The target was an HTH marR-type domain-containing protein from Zooshikella.

Target sequence: MRFSEIDVLDESIFFAVSSLHYVMRQKITLALEPLNITSEMLGSMLIIADKGPLTTNQFCCYQGRGRSTSKRIIDRLQQRKLIALDDNDCDKRVKSIRLLPEGERLMKQGLQAIKQARQELEKKVGTKQIVQFMSSVREMYALLQDDNG

Starting minibinder sequence: MSSEEYGFQMIKLANQSFDVLDEAKEMGPEDLEKVLKKLEKLLAQMEKLEKEVKATKNPKLYKLFEFMVEPQMEKVKEKIKKLKKELQ

In silico complex, binder last:
Amino acid sequence: MRFSEIDVLDESIFFAVSSLHYVMRQKITLALEPLNITSEMLGSMLIIADKGPLTTNQFCCYQGRGRSTSKRIIDRLQQRKLIALDDNDCDKRVKSIRLLPEGERLMKQGLQAIKQARQELEKKVGTKQIVQFMSSVREMYALLQDDNG
Amino acid sequence: MSSEEYGFQMIKLANQSFDVLDEAKEMGPEDLEKVLKKLEKLLAQMEKLEKEVKATKNPKLYKLFEFMVEPQMEKVKEKIKKLKKELQ
Repeated sequence: MRFSEIDVLDESIFFAVSSLHYVMRQKITLALEPLNITSEMLGSMLIIADKGPLTTNQFCCYQGRGRSTSKRIIDRLQQRKLIALDDNDCDKRVKSIRLLPEGERLMKQGLQAIKQARQELEKKVGTKQIVQFMSSVREMYALLQDDNG
Repeated sequence: MSSEEYGFQMIKLANQSFDVLDEAKEMGPEDLEKVLKKLEKLLAQMEKLEKEVKATKNPKLYKLFEFMVEPQMEKVKEKIKKLKKELQ
């Protein structure tokens, strides 16, 4: 099977990775579409559920996307009443982020949707082939991250 | 522009479409005009690329466009239509 009928693109590792990323992004987007959330929103609720209660600065650190992105996501989650911002008992200038019951429900629905998408992928590709692929990806990632010159 | 350059430009626009459509879900209603402008700019870029690819008369390149860009272009058109209706 080919990534493209154009030889120079089919032989490019960069195009191959980008093409696979595109296809996988389509699948995740489709899975989450009925819930009207993004992968970033789902990941953010998971962080809050696992590590909360959190300050906005702590959330930004865990999310790793930058302050403006973190604020946009927090504002949207609060607007949809999926999280609450509470005053900190020790310092009222610092707000703590807490997952609300509707946020927890939607997060669990998002996780189930991703799980179903993963199971469909596994049926189509095969568990052995996914394990082999992940092994190769981890090795390549480690090699490319090693910039200790 | 080479076939390789067109291929990566297709992926670039497709990924940008995911980013802008995600922004629409992550921004509040006060930002709808901003998102609409981003979507309209993106659609213009996709349509320009479609014209350029068709002008190459390269069926392999157009087949790649149909796979990579066309599904996202339709989602962008649908979202633009929806947002314009909401802003009327």

All structures and binding effects described here were computed, not measured.

## Round 1: Ser3Thr

Ser3, in helix 1 of the binder, lay against target Ile6 and was replaced by threonine. Predicted affinity was about the same as for the starting design, which remained the reference. Threonine touched the same isoleucine, so its extra methyl group apparently added little.

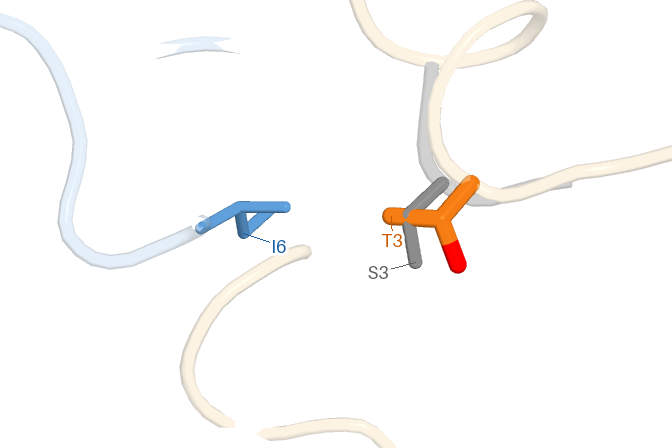
Ser3Thr beside target Ile6, with the old side chain in gray, the new one in orange and the target in blue. Throughout, dashed lines are the polar contacts of just the one model drawn; only those that persist from model to model count as bonds in the text.

## Round 2: Glu26Arg

Arginine replaced Glu26 of binder helix 1, which formed a salt bridge with target Arg72, hydrogen-bonded to Thr38 and rested against Met41 and Ile73. Predicted affinity was far lower. The arginine touched only target Met41 and Arg76, and binder Phe67 lost a backbone hydrogen bond with target Tyr22. Reversing the charge probably both removed attraction and introduced repulsion from the target's arginines.

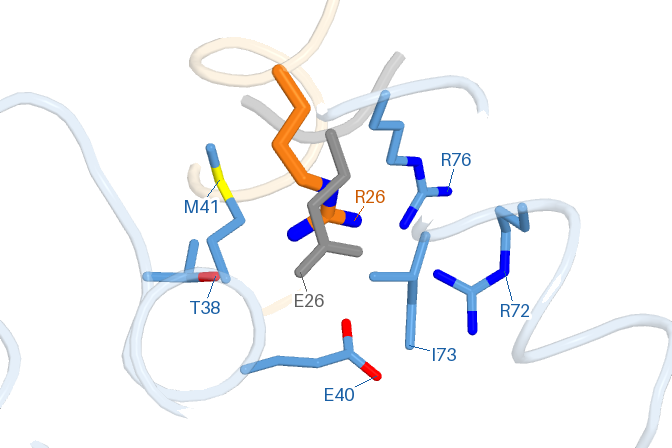
Glu26Arg with target Thr38, Met41, Arg72 and Arg76.

## Round 3: Met27Tyr

Met27, in the binder loop after helix 1, leaned on target Arg72 and was changed to tyrosine. This left predicted affinity essentially unchanged, and the reference stood. Tyrosine kept the contact, while binder Met68 gained one with target Phe15. Either side chain seemed adequate beside the arginine.

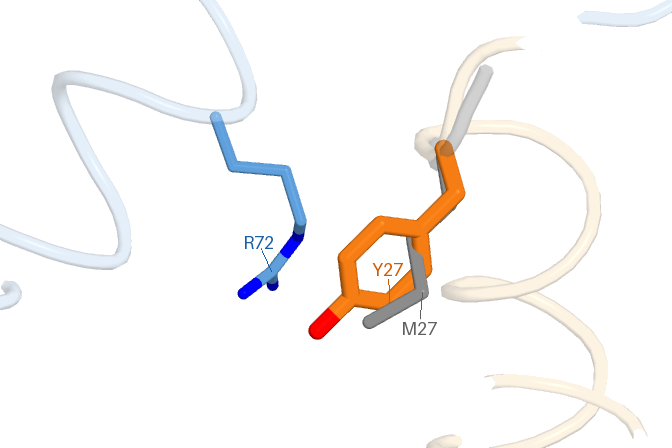
Met27Tyr beside target Arg72.

## Round 4: Glu26Asp

Binder Glu26, the partner of target Thr38 and Arg72, was shortened to aspartate. The variant had lower predicted affinity. Aspartate lost the glutamate's contacts and sat near the like charge of target Glu40. A negative charge evidently needed enough reach to find its partners.

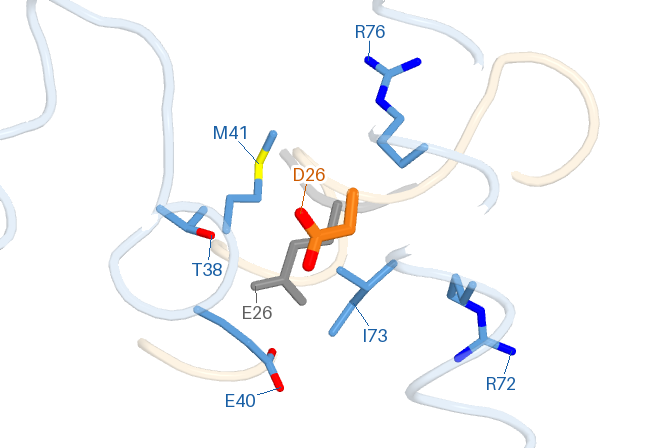
Glu26Asp with target Thr38, Glu40 and Arg72.

## Round 5: Glu26Phe

Phenylalanine replaced binder Glu26, whose target neighbors included the nonpolar Met41 and Ile73. Predicted affinity came out much lower. The ring met target Asn36, Ile37, Thr38, Met41 and Arg80 but made no polar bonds. Binder Asp22 lost its salt bridge to target Arg25, and binder Lys25 let go of target Thr38 and Arg76. The bulky ring probably unsettled its surroundings as well as forfeiting the glutamate's bonds.

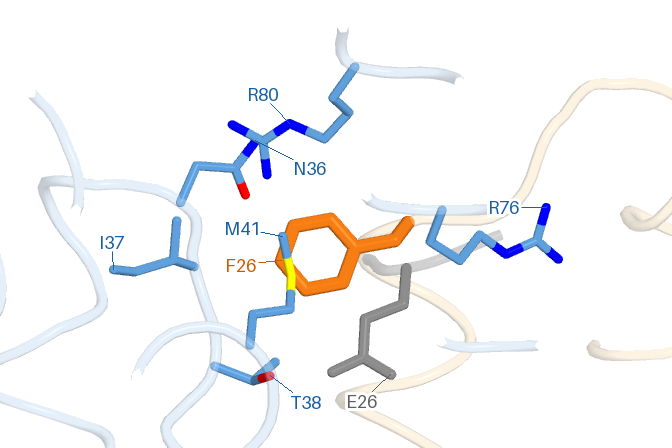
Glu26Phe, with the old binder overlaid on the new pose, near target Asn36, Ile37, Thr38, Met41 and Arg80.

## Round 6: Glu26Ala

Binder Glu26 was trimmed to alanine, removing the carboxylate that engaged target Thr38 and Arg72. The result was lower predicted affinity, and the starting design remained the reference. Alanine touched only target Arg76. Binder Lys25 exchanged its backbone hydrogen bond with that residue for contact with target Asn36, and binder Met27 parted from target Arg72. Since alanine added neither bulk nor charge, the loss suggested that the glutamate's own interactions mattered.

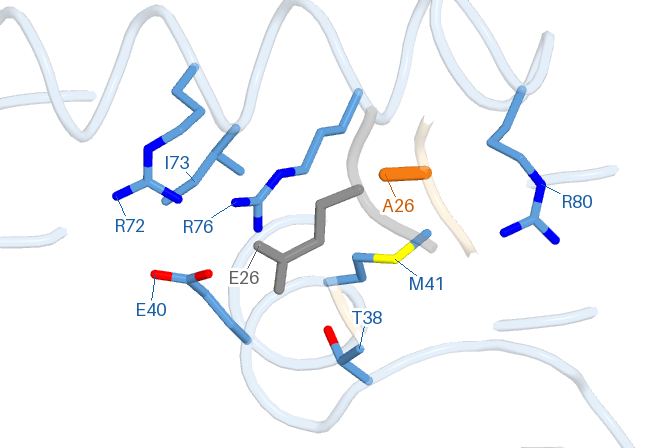
Glu26Ala with target Thr38, Arg72 and Arg76.

## Round 7: Asn15His

Asn15, midway along binder helix 1, only grazed target His21 and Arg25 and was replaced by histidine. Predicted affinity was higher, and this design became the reference. Histidine hydrogen-bonded to target Ser18 and Arg25 and nestled against His21 and Tyr22. Binder Ile11 and Met68 gained contact with target Tyr22 and Phe15, respectively, although binder Asp22 lost its salt bridge and Phe67 its backbone hydrogen bond. A ring able to both pack and hydrogen-bond probably suited this partly polar, partly aromatic site.

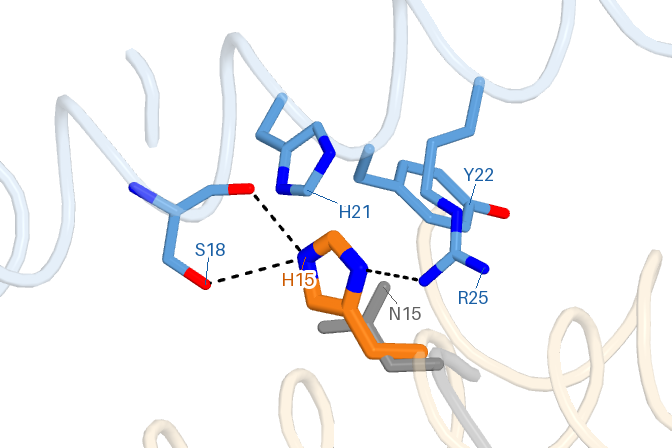
Asn15His among target Ser18, His21, Tyr22 and Arg25.

## Round 8: Leu64Arg

Leu64, in binder helix 3, rested on target Phe15 and was exchanged for arginine. Predicted affinity was lower than for the new reference. Arginine still touched target Phe15, reached Leu9 and formed a salt bridge with Asp10. Binder Lys60 moved from target Glu5 to Asp7, while binder Ser3 and Leu61 lost contact with target Ile6. The new charge pairs apparently did not repay the disturbed packing.

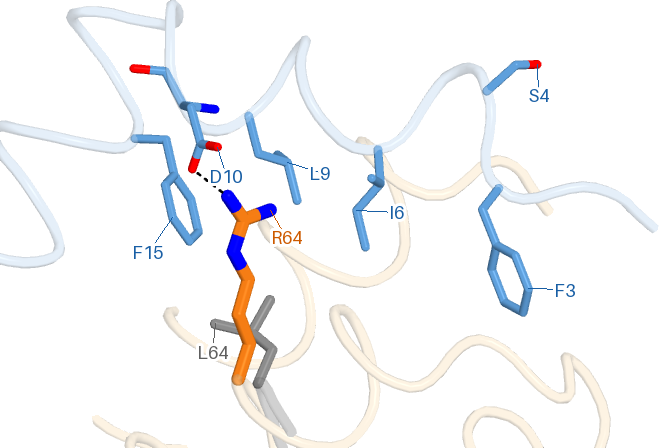
Leu64Arg with target Ile6, Leu9, Asp10 and Phe15.

## Round 9: Asp22Tyr

Tyrosine replaced Asp22 of binder helix 1, which in the reference touched target Thr38. The substitution lowered predicted affinity and was dropped. Tyrosine retained that contact and added a hydrogen bond to target Thr29, so the contacts did not explain the loss. Removing a negative charge near target Arg25 may have contributed.

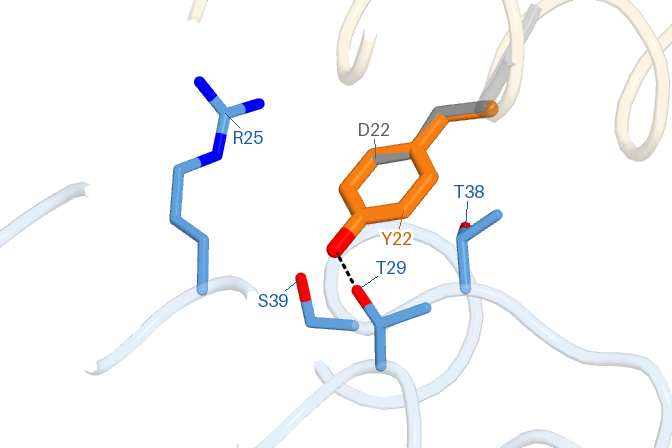
Asp22Tyr with target Arg25, Thr29 and Thr38.

## Round 10: Lys63Arg

Lys63, in binder helix 3, lay against target Glu5 in a salt bridge and was changed to arginine. Predicted affinity hardly moved, so lysine stayed. Arginine preserved the bridge, though not the packing, and binder Lys60 lost touch with target Ile6. Either positive side chain seemed to serve.

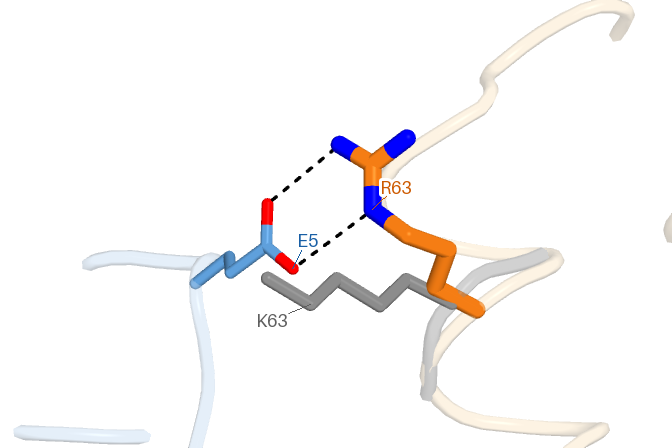
Lys63Arg beside target Glu5.

## Round 11: Gln72Glu

Gln72 of binder helix 3, which touched target Tyr22, was converted to glutamate. With predicted affinity about level, the reference was retained. Glutamate added a hydrogen bond to the tyrosine, but binder Met68 lost its backbone hydrogen bond there and its contact with target Ser19. Gain and loss may have canceled.

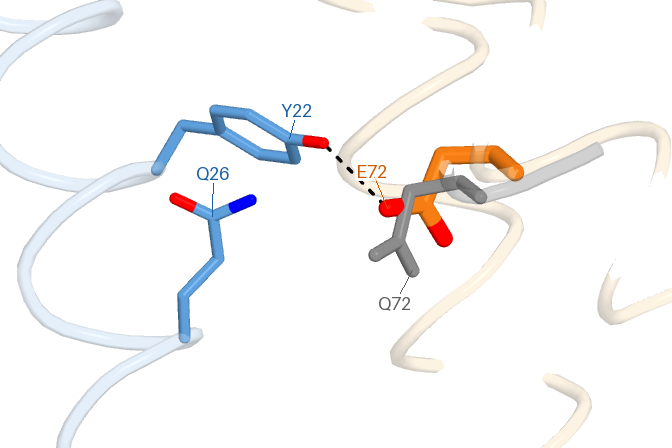
Gln72Glu with target Tyr22 and Gln26.

## Round 12: Phe67Ala

Phe67, in binder helix 3, only brushed target Tyr22 in the reference and was cut back to alanine. There was no appreciable change in predicted affinity, and phenylalanine was kept. Alanine's contact was similarly marginal. Binder Glu23 gained a salt bridge to target Arg72, while binder Lys60 and Met68 lost some packing. The ring seemed to contribute little in this design.

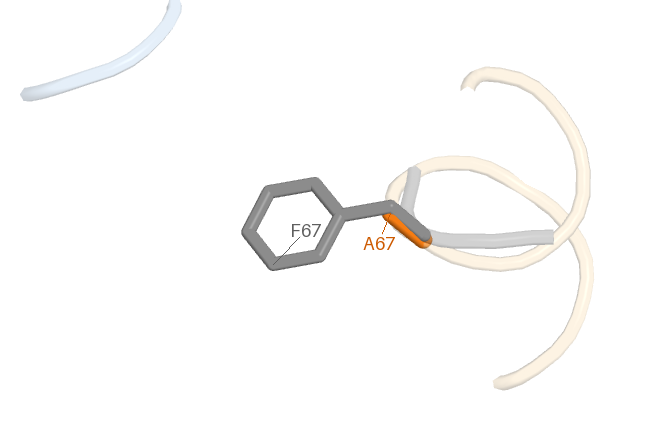
Phe67Ala, with no target residue near enough to be drawn.

## Round 13: Glu26Lys

Lysine replaced binder Glu26, which still bonded to target Thr38 and Arg72. Predicted affinity was far lower than for the reference. Lysine formed a salt bridge with target Glu40, touched Met41 and made a backbone hydrogen bond with Arg76, but the original bonds vanished and binder Met27 left target Arg72. As with arginine, a positive charge probably suited this largely basic patch poorly, even with an acidic partner in reach.

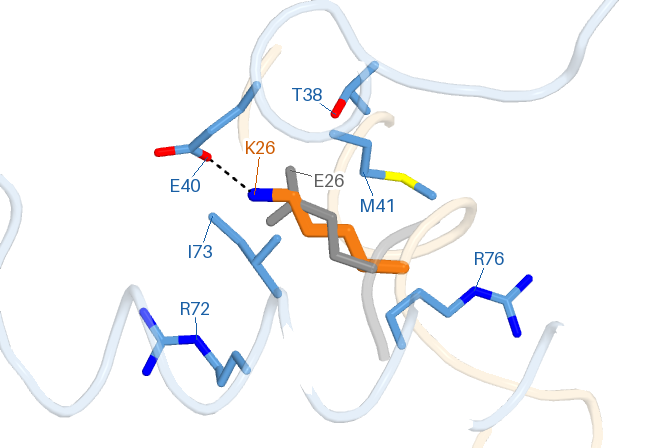
Glu26Lys with target Thr38, Glu40, Arg72 and Arg76.

## Round 14: Lys25Val

Lys25, near the end of binder helix 1, had a salt bridge to target Glu33, contact with Thr38 and a backbone hydrogen bond with Arg76. Substituting valine gave higher predicted affinity, and it joined His15 in the reference. Valine gave up the bridge, kept the other interactions and settled against target Asn36 and Ile37. Compact nonpolar packing on this loop was probably worth more than a flexible charge pair.

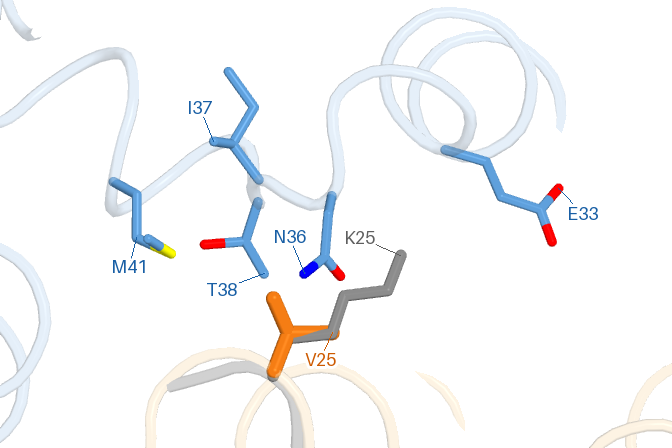
Lys25Val with target Glu33, Asn36, Ile37 and Thr38.

## Round 15: Met68Phe

Phenylalanine replaced Met68 of binder helix 3, which touched target Phe15 and had a backbone hydrogen bond with Tyr22. Predicted affinity was higher, and the substitution was carried forward. Phenylalanine kept these interactions and also lay against target Ser19 and Tyr22. Binder Phe67 gained packing with target Tyr22 and Val23, although binder Ile11 and Lys63 lost some. The broad, rigid ring likely filled this aromatic site more fully.

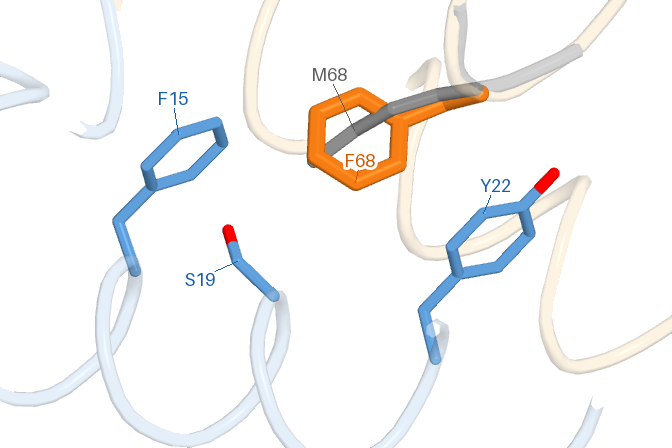
Met68Phe among target Phe15, Ser19 and Tyr22.

## Round 16: Phe8Trp

Phe8, in binder helix 1, sat against target Leu9, Phe14 and Phe15 and was enlarged to tryptophan. Predicted affinity stayed about the same, and the reference was unchanged. Tryptophan touched the same residues, suggesting that phenylalanine already covered this hydrophobic patch adequately.

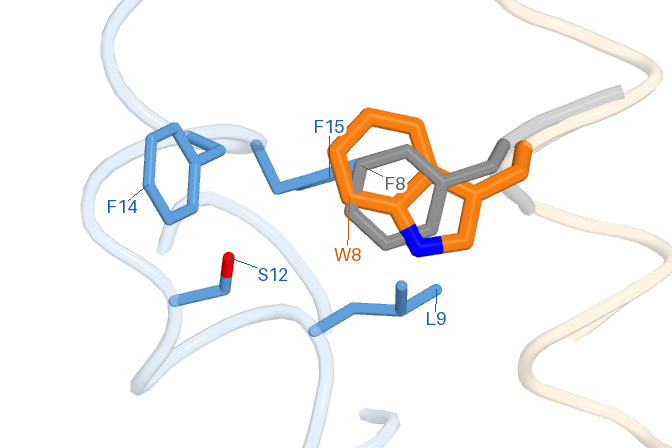
Phe8Trp with target Leu9, Phe14 and Phe15.

## Round 17: Lys63Arg

Binder Lys63, still paired with target Glu5, was again replaced by arginine, now alongside Val25 and Phe68. Predicted affinity was similar to that of the reference, which kept its lysine. The salt bridge persisted, while binder Lys60 and Leu64 lost contact with target Ser4 or Ile6, the lysine leaving Ile6 and the leucine Ser4. Charge again appeared to matter more than shape.

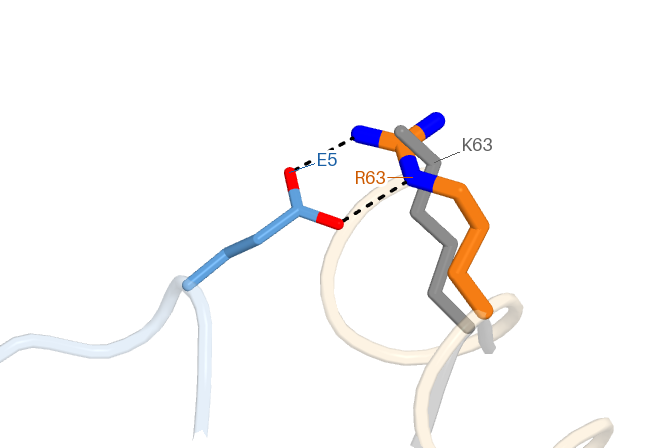
Lys63Arg next to target Glu5.

## What the predictions favored

The best design came from round 15 and combined Asn15His, Lys25Val and Met68Phe. Its predicted affinity was far higher than that of the starting design, and its interface was modeled with confidence.

Final sequence: MSSEEYGFQMIKLAHQSFDVLDEAVEMGPEDLEKVLKKLEKLLAQMEKLEKEVKATKNPKLYKLFEFFVEPQMEKVKEKIKKLKKELQ

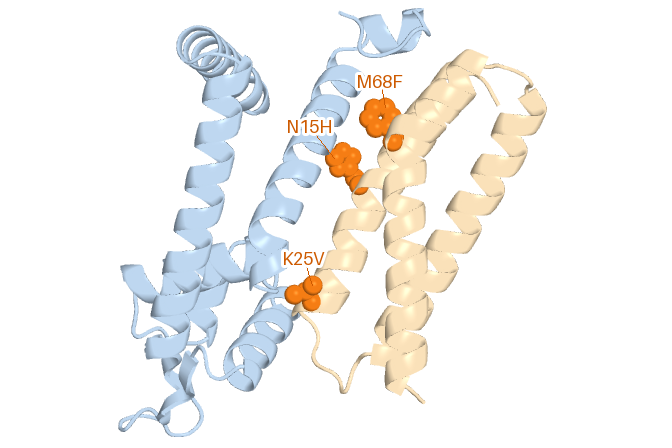
The whole final complex, with the target pale blue, the binder pale orange and the substituted side chains as orange spheres.

The predictions favored a binder with histidine at position 15 to hydrogen-bond with target Ser18 and Arg25, a compact nonpolar residue at 25 against the target loop from Asn36 to Thr38, and an aromatic ring at 68 beside target Phe15 and Tyr22. At binder position 26 they favored glutamate over every alternative tried, probably because it had both the charge and the length to engage target Thr38 and Arg72.

Elsewhere on the binder, phenylalanine or tryptophan at 8 covered the target's hydrophobic patch, and lysine or arginine at 63 paired with target Glu5. Binder positions 3, 27, 67 and 72 tolerated the substitutions tried.

The predictions weighed most heavily against a positive charge or a bulky ring at binder position 26, and also against shortening that side chain, arginine in place of Leu64 and tyrosine in place of Asp22. An added salt bridge or hydrogen bond did not by itself ensure higher predicted affinity, particularly when established contacts were lost along the way.